# Fitting an antibody to a carboxypeptidase regulatory-like domain

A glutamate on one of the target's strands stands out at this site, holding the starting antibody's light chain through a salt bridge and hydrogen bonds. The target is a carboxypeptidase regulatory-like domain-containing protein from Rubinisphaera brasiliensis, and the binder is an antibody Fv. All structures and binding outcomes here are computer predictions, not measurements.

Target sequence: MRVSIAAVLTAFSLFLTGCGGGGDTPDLGKVYGKVTIDGNPAASVLVTYTPAAGGRQSIGETGPDGSYQLVYSSDNMGAIIGEHNVTISSIVELDPESADTMNPGSSVPKEYLDVTKTVTVDAGSNEIDLTYP

Starting design: VH: EVQLQESGPSLVKPSQTLSLTCSVTGDSITKGPSSWIRKFPGNKLEYMGYIYNEDYDLYHPSLKSRISITRDTSKNQHYLQLSSVTTEDTATYYCANNGTIYWGEGTLVTVSA VL: DIVLTQSPATLSVTPGDSVSLSCRASQSVNGYLHWYQQKSHESPRLLIKYTNTLLSGIPSRFSGSGSGTDFTLSINSVETEDFGMYFCQQRYNFPYTFGGGTKLEIK

The two are predicted to dock like this:
Amino acid sequence: MRVSIAAVLTAFSLFLTGCGGGGDTPDLGKVYGKVTIDGNPAASVLVTYTPAAGGRQSIGETGPDGSYQLVYSSDNMGAIIGEHNVTISSIVELDPESADTMNPGSSVPKEYLDVTKTVTVDAGSNEIDLTYP
Amino acid sequence: EVQLQESGPSLVKPSQTLSLTCSVTGDSITKGPSSWIRKFPGNKLEYMGYIYNEDYDLYHPSLKSRISITRDTSKNQHYLQLSSVTTEDTATYYCANNGTIYWGEGTLVTVSA
Amino acid sequence: DIVLTQSPATLSVTPGDSVSLSCRASQSVNGYLHWYQQKSHESPRLLIKYTNTLLSGIPSRFSGSGSGTDFTLSINSVETEDFGMYFCQQRYNFPYTFGGGTKLEIK
């Protein structure tokens, strides 16, 4: 299989000129909260909000106290107003045999990687805590 | 062991597009964000942006109109495109994976007429 | 953008000295503060994530502390391999930003 450099450059040029950015940013709500896993704050977790009705995802990374806030785009915080499917994943899970005792938010247990939570994002600020189980 | 290596031109003329490739071995690039960072003369570091997946990328606001980060998961590579370069884009360019845990060796790119 | 100010710009020490490097943020970064080391002709290496969590393989003489806007990287009994540049980075708000660096050099 060949990946043409010319094809990649063409896509980049169109993207960089902003031809696809038609000026309609959807209505967003700011989102923050905490992730807990088995009763403990979960650090180094990627939190992904996917709009149920379609549209761009929003992603946040949890900090040392399990807190997160969502980023929609380079210019906008938050997530599209409406229902979202929420999933979590681990950022630092590279080698299951490597013990990193200095990483307080270690891996997301496999049973929670397939869990999808449904939440609603309203206008304004939304505090949405995610608890696993 | 995870290894990253940047490749591409070391000299680019103003107004051209800078294109770099990051080749990753030792783990899949799909396990976390793939990002690019540059270091200007004088040791100033700038986080340029990242791609999480084909549906989500995020770029530094000052570069947003000129930057694209893409990936090819079958080749385990990700790519930086920076258009309309000026001499102010002269820097050492690094690729990084899984946040910024793994860094490439860096490649100096000079933008000069 | 969150500005990170590192001080001092240069710190000259003798091996065996203990040192502290400062990073101050223009607004709270809620503990999303990371420390990198970059030796001459090398790539940056992440030492500490989330204020005080050492990465695997980083010597225990390195430690991090702080909260809110004020953060410190401490090196207890500097060794010759520790000389180089140290950068802080915040990953609380995009764009993620780095401090201007502190050069740790031999006296």

Numbering runs sequentially along each chain rather than following an antibody scheme. Each mutant is built on and compared with the baseline, the best design so far.

## 1. Heavy-chain D27N/Y102F

D27 in CDR-H1 grazes target L94, while Y102 in CDR-H3 rests against it. Which way does predicted binding move?

Result: It stays flat, and the baseline stands. The pose shifts, N27 has no stable contact, and F102 only brushes target D100. Neither the acid nor the hydroxyl seems essential.

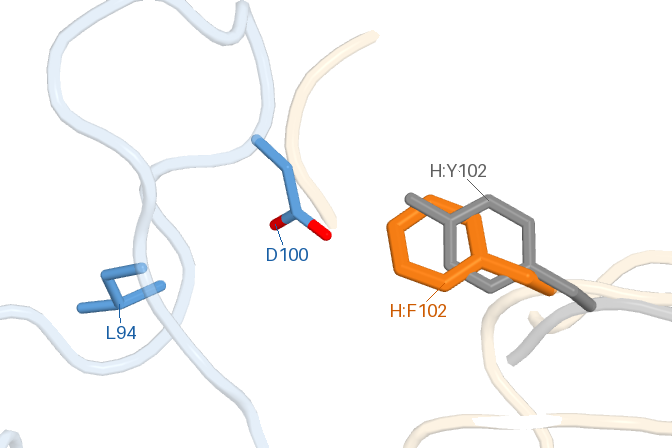
Heavy-chain Y102F, with the old side chain gray, the new one orange, and target L94 and D100 blue. Throughout, dashed lines are the polar contacts of just the one model drawn; the text follows the consensus of the predictions, so the two can differ.

## 2. Light-chain K49N

Framework residue K49 just reaches target S44. Does asparagine improve predicted binding?

Result: No, it stays about the same, and the edit is dropped. In a shifted pose, N49 has no lasting contact, suggesting that the lysine contributes little here.

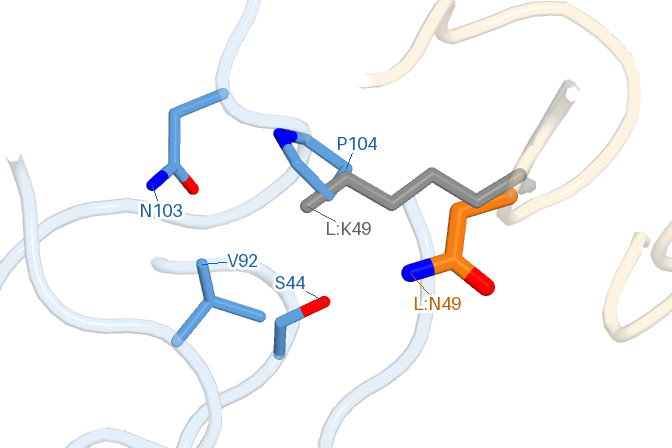
Light-chain K49N beside target S44, V92 and N103.

## 3. Heavy-chain D55R

D55 in CDR-H2 lightly touches target R56 and Q57. How does modelled binding shift, if at all, with arginine?

Result: It shifts upward, and this mutant becomes the baseline. The pose adjusts: R55 hydrogen-bonds to the backbone of target G55, lies against target Q57 and pairs with it backbone to backbone. Heavy-chain Y56 also gains packing against target V71. The closer fit to this loop may explain the gain.

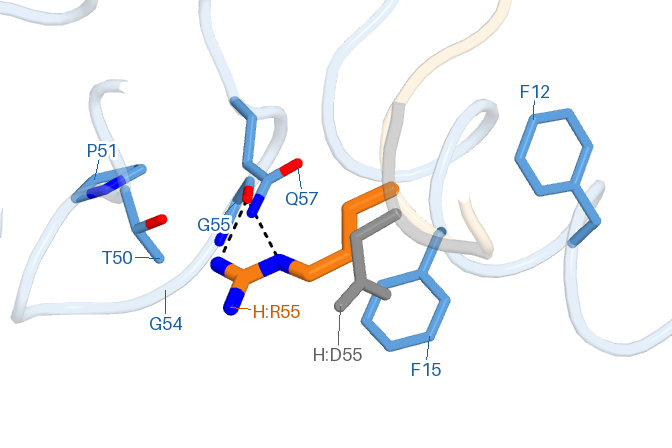
Heavy-chain D55R near target G54, G55 and Q57.

## 4. Heavy-chain R55T

R55 engages target G55 and Q57. Does the threonine mutant retain, exceed or fall short of the baseline's predicted binding?

Result: It falls short, so R55 stays. The pose moves and T55 only skims target R56 and Q57. Heavy-chain Y56 and N98 lose their packing against target V71 and V92, respectively. A short, branched side chain may fit this loop poorly.

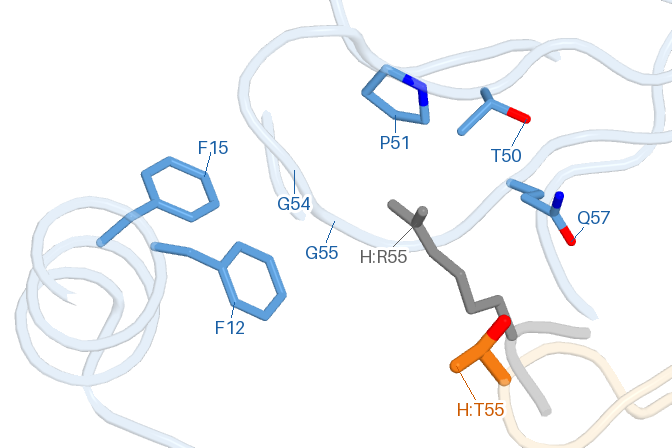
Heavy-chain R55T near target G54, G55 and Q57.

## 5. Heavy-chain Y56N

Y56 in CDR-H2 nestles against target R56, Q57, S58, I59, V71 and Y72, and hydrogen-bonds to the V71 backbone. Does asparagine leave predicted binding intact?

Result: No, it impairs it severely, and Y56 stays. No reliable pose emerges, so the new contacts are unknown. Asparagine is probably too small to replace the ring.

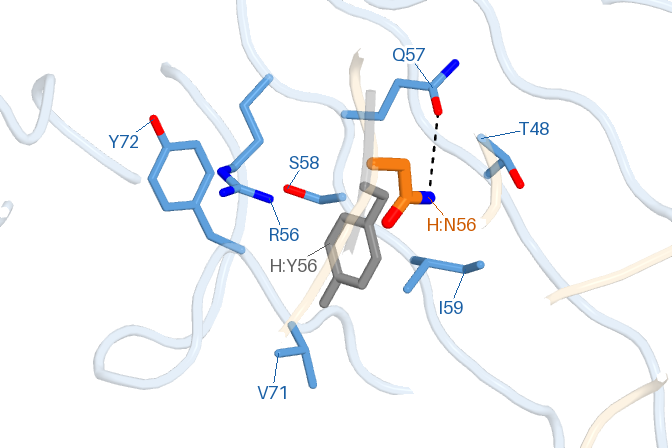
Heavy-chain Y56N among target R56, Q57, I59 and V71.

## 6. Heavy-chain N53E/light-chain K49R

Heavy-chain N53 in CDR-H2 hydrogen-bonds to target Q57, and light-chain K49 grazes target S44. Is this mutant likely to gain or lose affinity?

Result: It is predicted to lose affinity, and both edits are dropped. In a shifted pose, light-chain R49 bonds to target S44 and heavy-chain Y52 to target S89. However, heavy-chain E53 has no stable contact, and neighbouring R55 loses its hold on target G55 and Q57. Disruption of CDR-H2 is a plausible cause, though neither edit is tested alone.

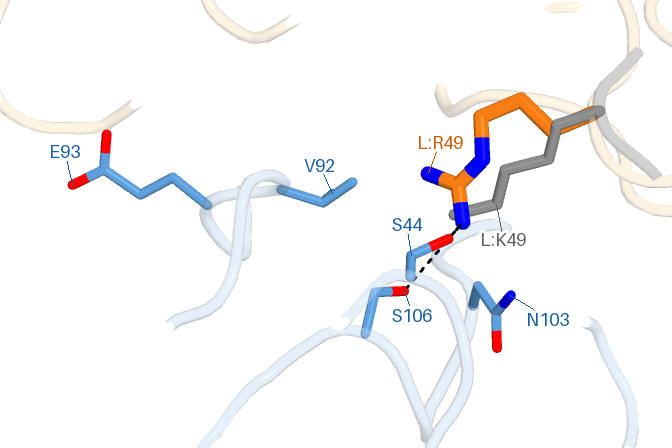
Light-chain K49R beside target S44, V92 and N103.

## 7. Heavy-chain Y56L/light-chain Y92W

Heavy-chain Y56 lies against target R56 through I59, V71 and Y72. Light-chain Y92 in CDR-L3 brushes target Q69. In which direction does predicted binding move?

Result: Sharply downward, so the baseline stands. The pose is too uncertain to show contacts. Given mutant 5, losing Y56 is the likelier cause, but the tryptophan may contribute.

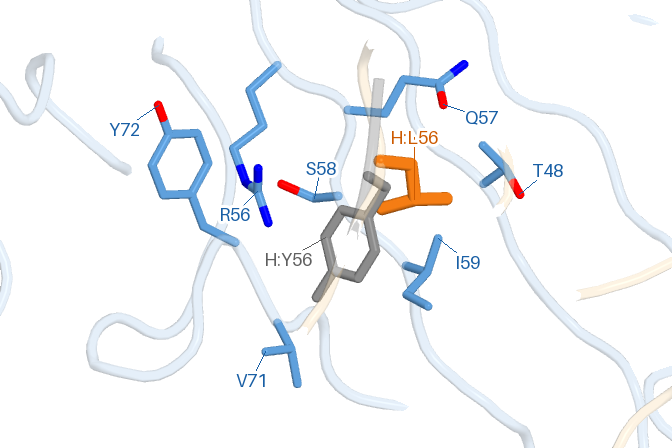
Heavy-chain Y56L among target R56, Q57, I59 and V71.

## 8. Heavy-chain S34W

S34 in CDR-H1 makes no consistent target contact. Is the tryptophan mutant predicted to bind better?

Result: Yes, and it becomes the baseline. The pose shifts, and W34 settles against target L94, as do heavy-chain V2 and N97, while heavy-chain N98 loses its packing with target V92. Burying this loop leucine beside a large aromatic ring probably drives the gain.

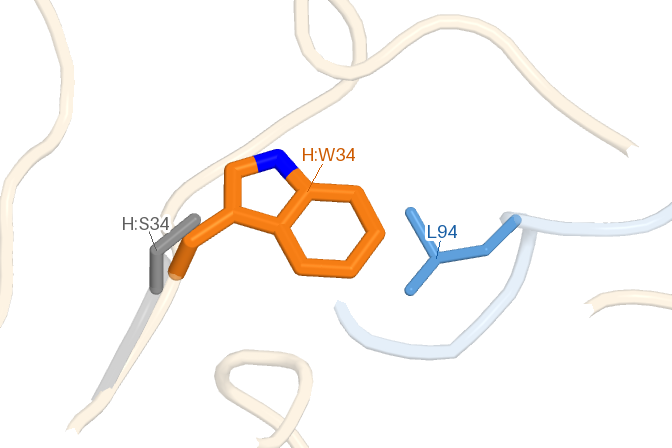
Heavy-chain S34W with target L94.

## 9. Heavy-chain R55N/light-chain L55V

In this baseline, heavy-chain R55 rests against target Q57, while light-chain L55 in CDR-L2 has no stable contact. How, if at all, does modelled binding shift?

Result: It hardly shifts, and neither edit is kept. Heavy-chain N55 grazes target R56, and light-chain V55 finds no partner. Light-chain Y50 and Y92 gain contacts with target G63 and Q69, perhaps offsetting the packing that heavy-chain V2 and Y102 lose at target L94. A positive charge at heavy-chain position 55 appears dispensable here.

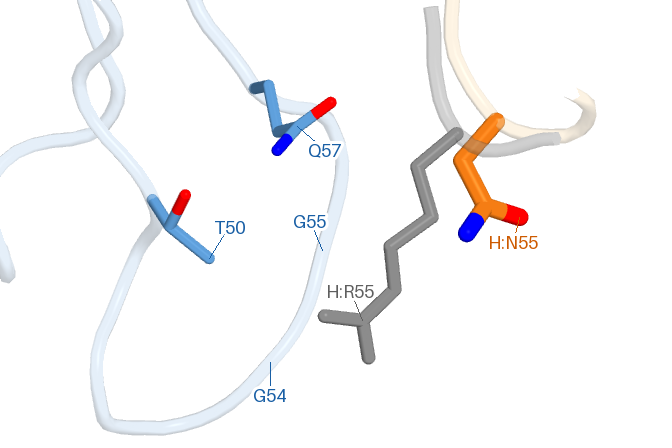
Heavy-chain R55N near target G54, G55 and Q57.

## 10. Heavy-chain Y50F/N98Y

Y50 in CDR-H2 skims target I59, and N98 in CDR-H3 just reaches target L46 and I91. Does this mutant match, exceed or fall short of the baseline's predicted binding?

Result: It exceeds it, and both edits carry forward. F50 packs against target I59 and Y98 against target I91. Elsewhere, packing is gained at target S74 and V92, while a hydrogen bond to S74 and light-chain Y32's packing with target P64 disappear. Better coverage of the isoleucines likely helps, though the credit cannot be divided.

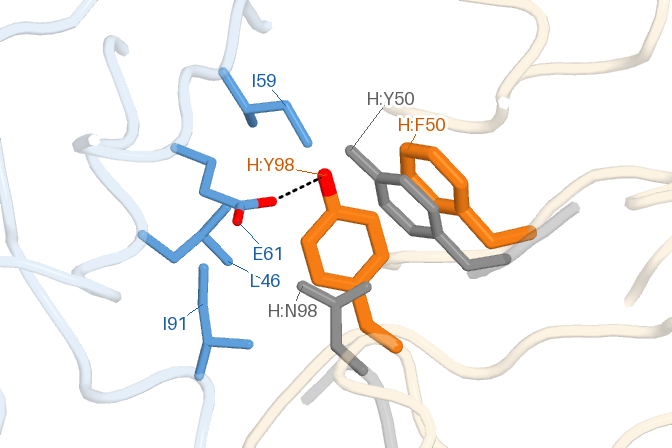
Heavy-chain Y50F/N98Y with target L46, I59, E61 and I91.

## 11. Heavy-chain K31I

K31 in CDR-H1 lightly touches target L94 and D95. Does isoleucine leave predicted binding intact?

Result: Yes, essentially untouched, and the baseline stands. I31 leans on target L94, but heavy-chain D27 loses its bond to the target D95 backbone, and heavy-chain Y56 its packing with target V71. These changes may cancel.

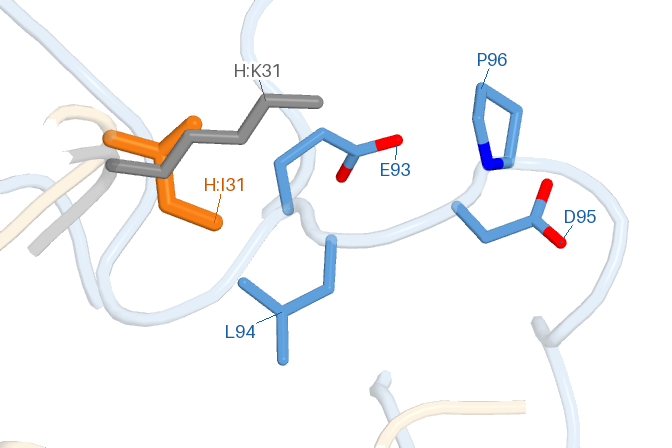
Heavy-chain K31I beside target L94, D95 and P96.

## 12. Heavy-chain L58Q

L58 in CDR-H2 lies across target V71, S73 and S74. Is glutamine likely to raise or lower affinity?

Result: Predicted affinity falls, so L58 stays. Q58 only brushes those residues and target R56. Heavy-chain Y56 and light-chain K49 lose packing with target V71 and V92, respectively. This patch seems to prefer a nonpolar side chain to an amide.

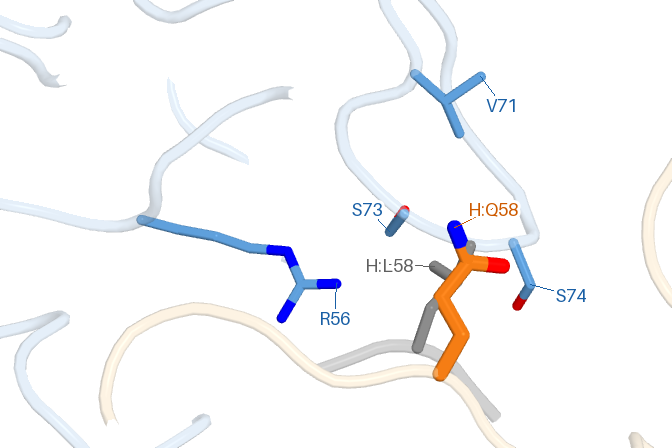
Heavy-chain L58Q with target R56, V71, S73 and S74.

## 13. Heavy-chain K31R

K31 sits at the edge of target L94 and D95. Where does predicted binding go with arginine?

Result: It stays level, and K31 remains. R31 grazes target L94 and P96, while heavy-chain Y56 loses packing with target V71. Position 31 looks tolerant of both basic and nonpolar side chains.

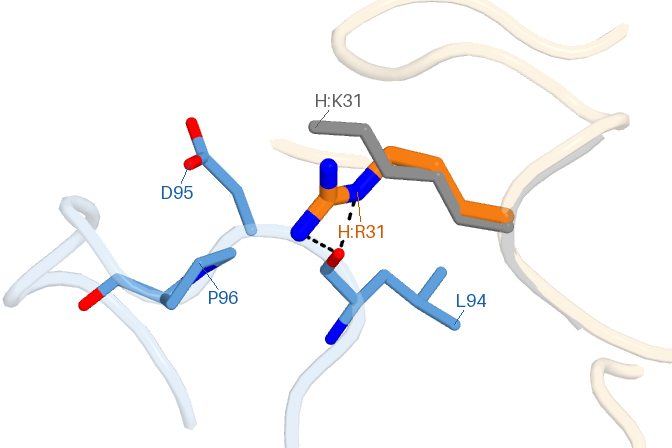
Heavy-chain K31R beside target L94, D95 and P96.

## 14. Heavy-chain N53L

N53 hydrogen-bonds to target Q57. Does leucine strengthen predicted binding?

Result: No, it weakens it greatly, and N53 stays. L53 only skims target T48 and Q57, and its side chain cannot hydrogen-bond. Heavy-chain Y52 and D27 lose their bonds to target T48 and D95, and heavy-chain W34 its packing with target L94. Since the glutamate mutant also fares worse, a small neutral amide may be what seats this loop.

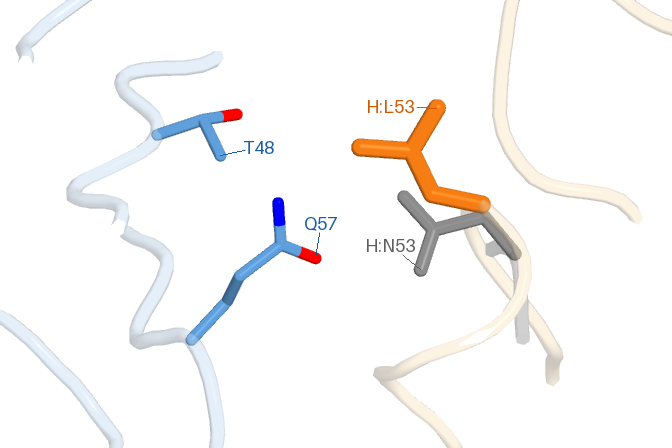
Heavy-chain N53L with target T48 and Q57.

## 15. Heavy-chain R55D/Y98N

R55 lies against target Q57 and pairs with its backbone, while Y98 covers target I91. How does modelled binding shift when both revert to their starting residues?

Result: It shifts far downward, and the baseline stands. D55 merely grazes target R56 and Q57, and N98 scarcely reaches target I91. Some packing at target E61, V71 and V92 also goes, although a hydrogen bond to target S74 returns. The loss agrees with mutants 3 and 10, but each edit's share is unknown.

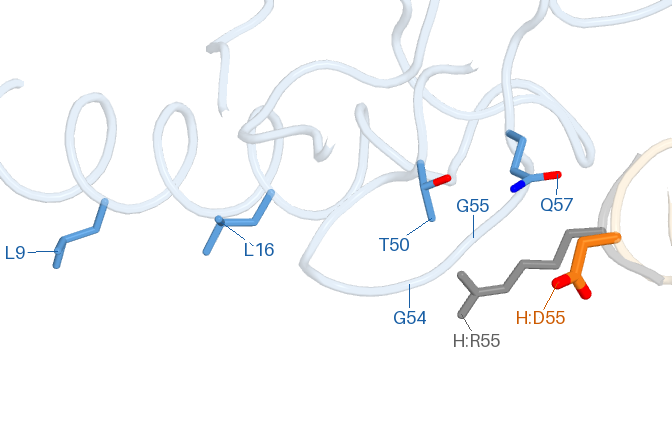
Heavy-chain R55D near target G54, G55 and Q57.

## What this target wants

The best design overall is mutant 10, which carries heavy-chain S34W/Y50F/D55R/N98Y and the original light chain. It is predicted to bind far better than the start, with a confidently modelled interface.

Final design: VH: EVQLQESGPSLVKPSQTLSLTCSVTGDSITKGPWSWIRKFPGNKLEYMGFIYNERYDLYHPSLKSRISITRDTSKNQHYLQLSSVTTEDTATYYCANYGTIYWGEGTLVTVSA VL: DIVLTQSPATLSVTPGDSVSLSCRASQSVNGYLHWYQQKSHESPRLLIKYTNTLLSGIPSRFSGSGSGTDFTLSINSVETEDFGMYFCQQRYNFPYTFGGGTKLEIK

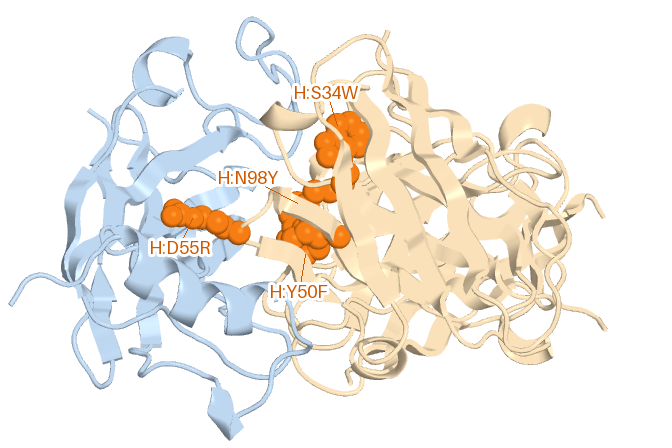
The final complex, with the target pale blue, the binder pale orange, and the heavy-chain S34W/Y50F/D55R/N98Y side chains as orange spheres.

The predictions favor an interface built on heavy-chain CDR-H2: tyrosine at 56 against target R56 through I59 and V71, asparagine at 53 bonding to target Q57, and leucine at 58 across target V71, S73 and S74. Arginine suits heavy-chain position 55 better than aspartate or threonine, though asparagine appears tolerated.

They also favor aromatic rings against the target's nonpolar side chains: heavy-chain W34 on target L94 and, tested together, heavy-chain F50 and Y98 on target I59 and I91. Light-chain Y32, Y50 and R91 hold target E61 in both the starting and final designs, but no mutant tests them.

The changes to avoid, by these predictions, are a smaller, nonaromatic residue at heavy-chain 56, leucine or probably glutamate at 53, and glutamine at 58. The edits tried at heavy-chain 27, 31 and 102 and light-chain 49 and 55 bring no predicted gain.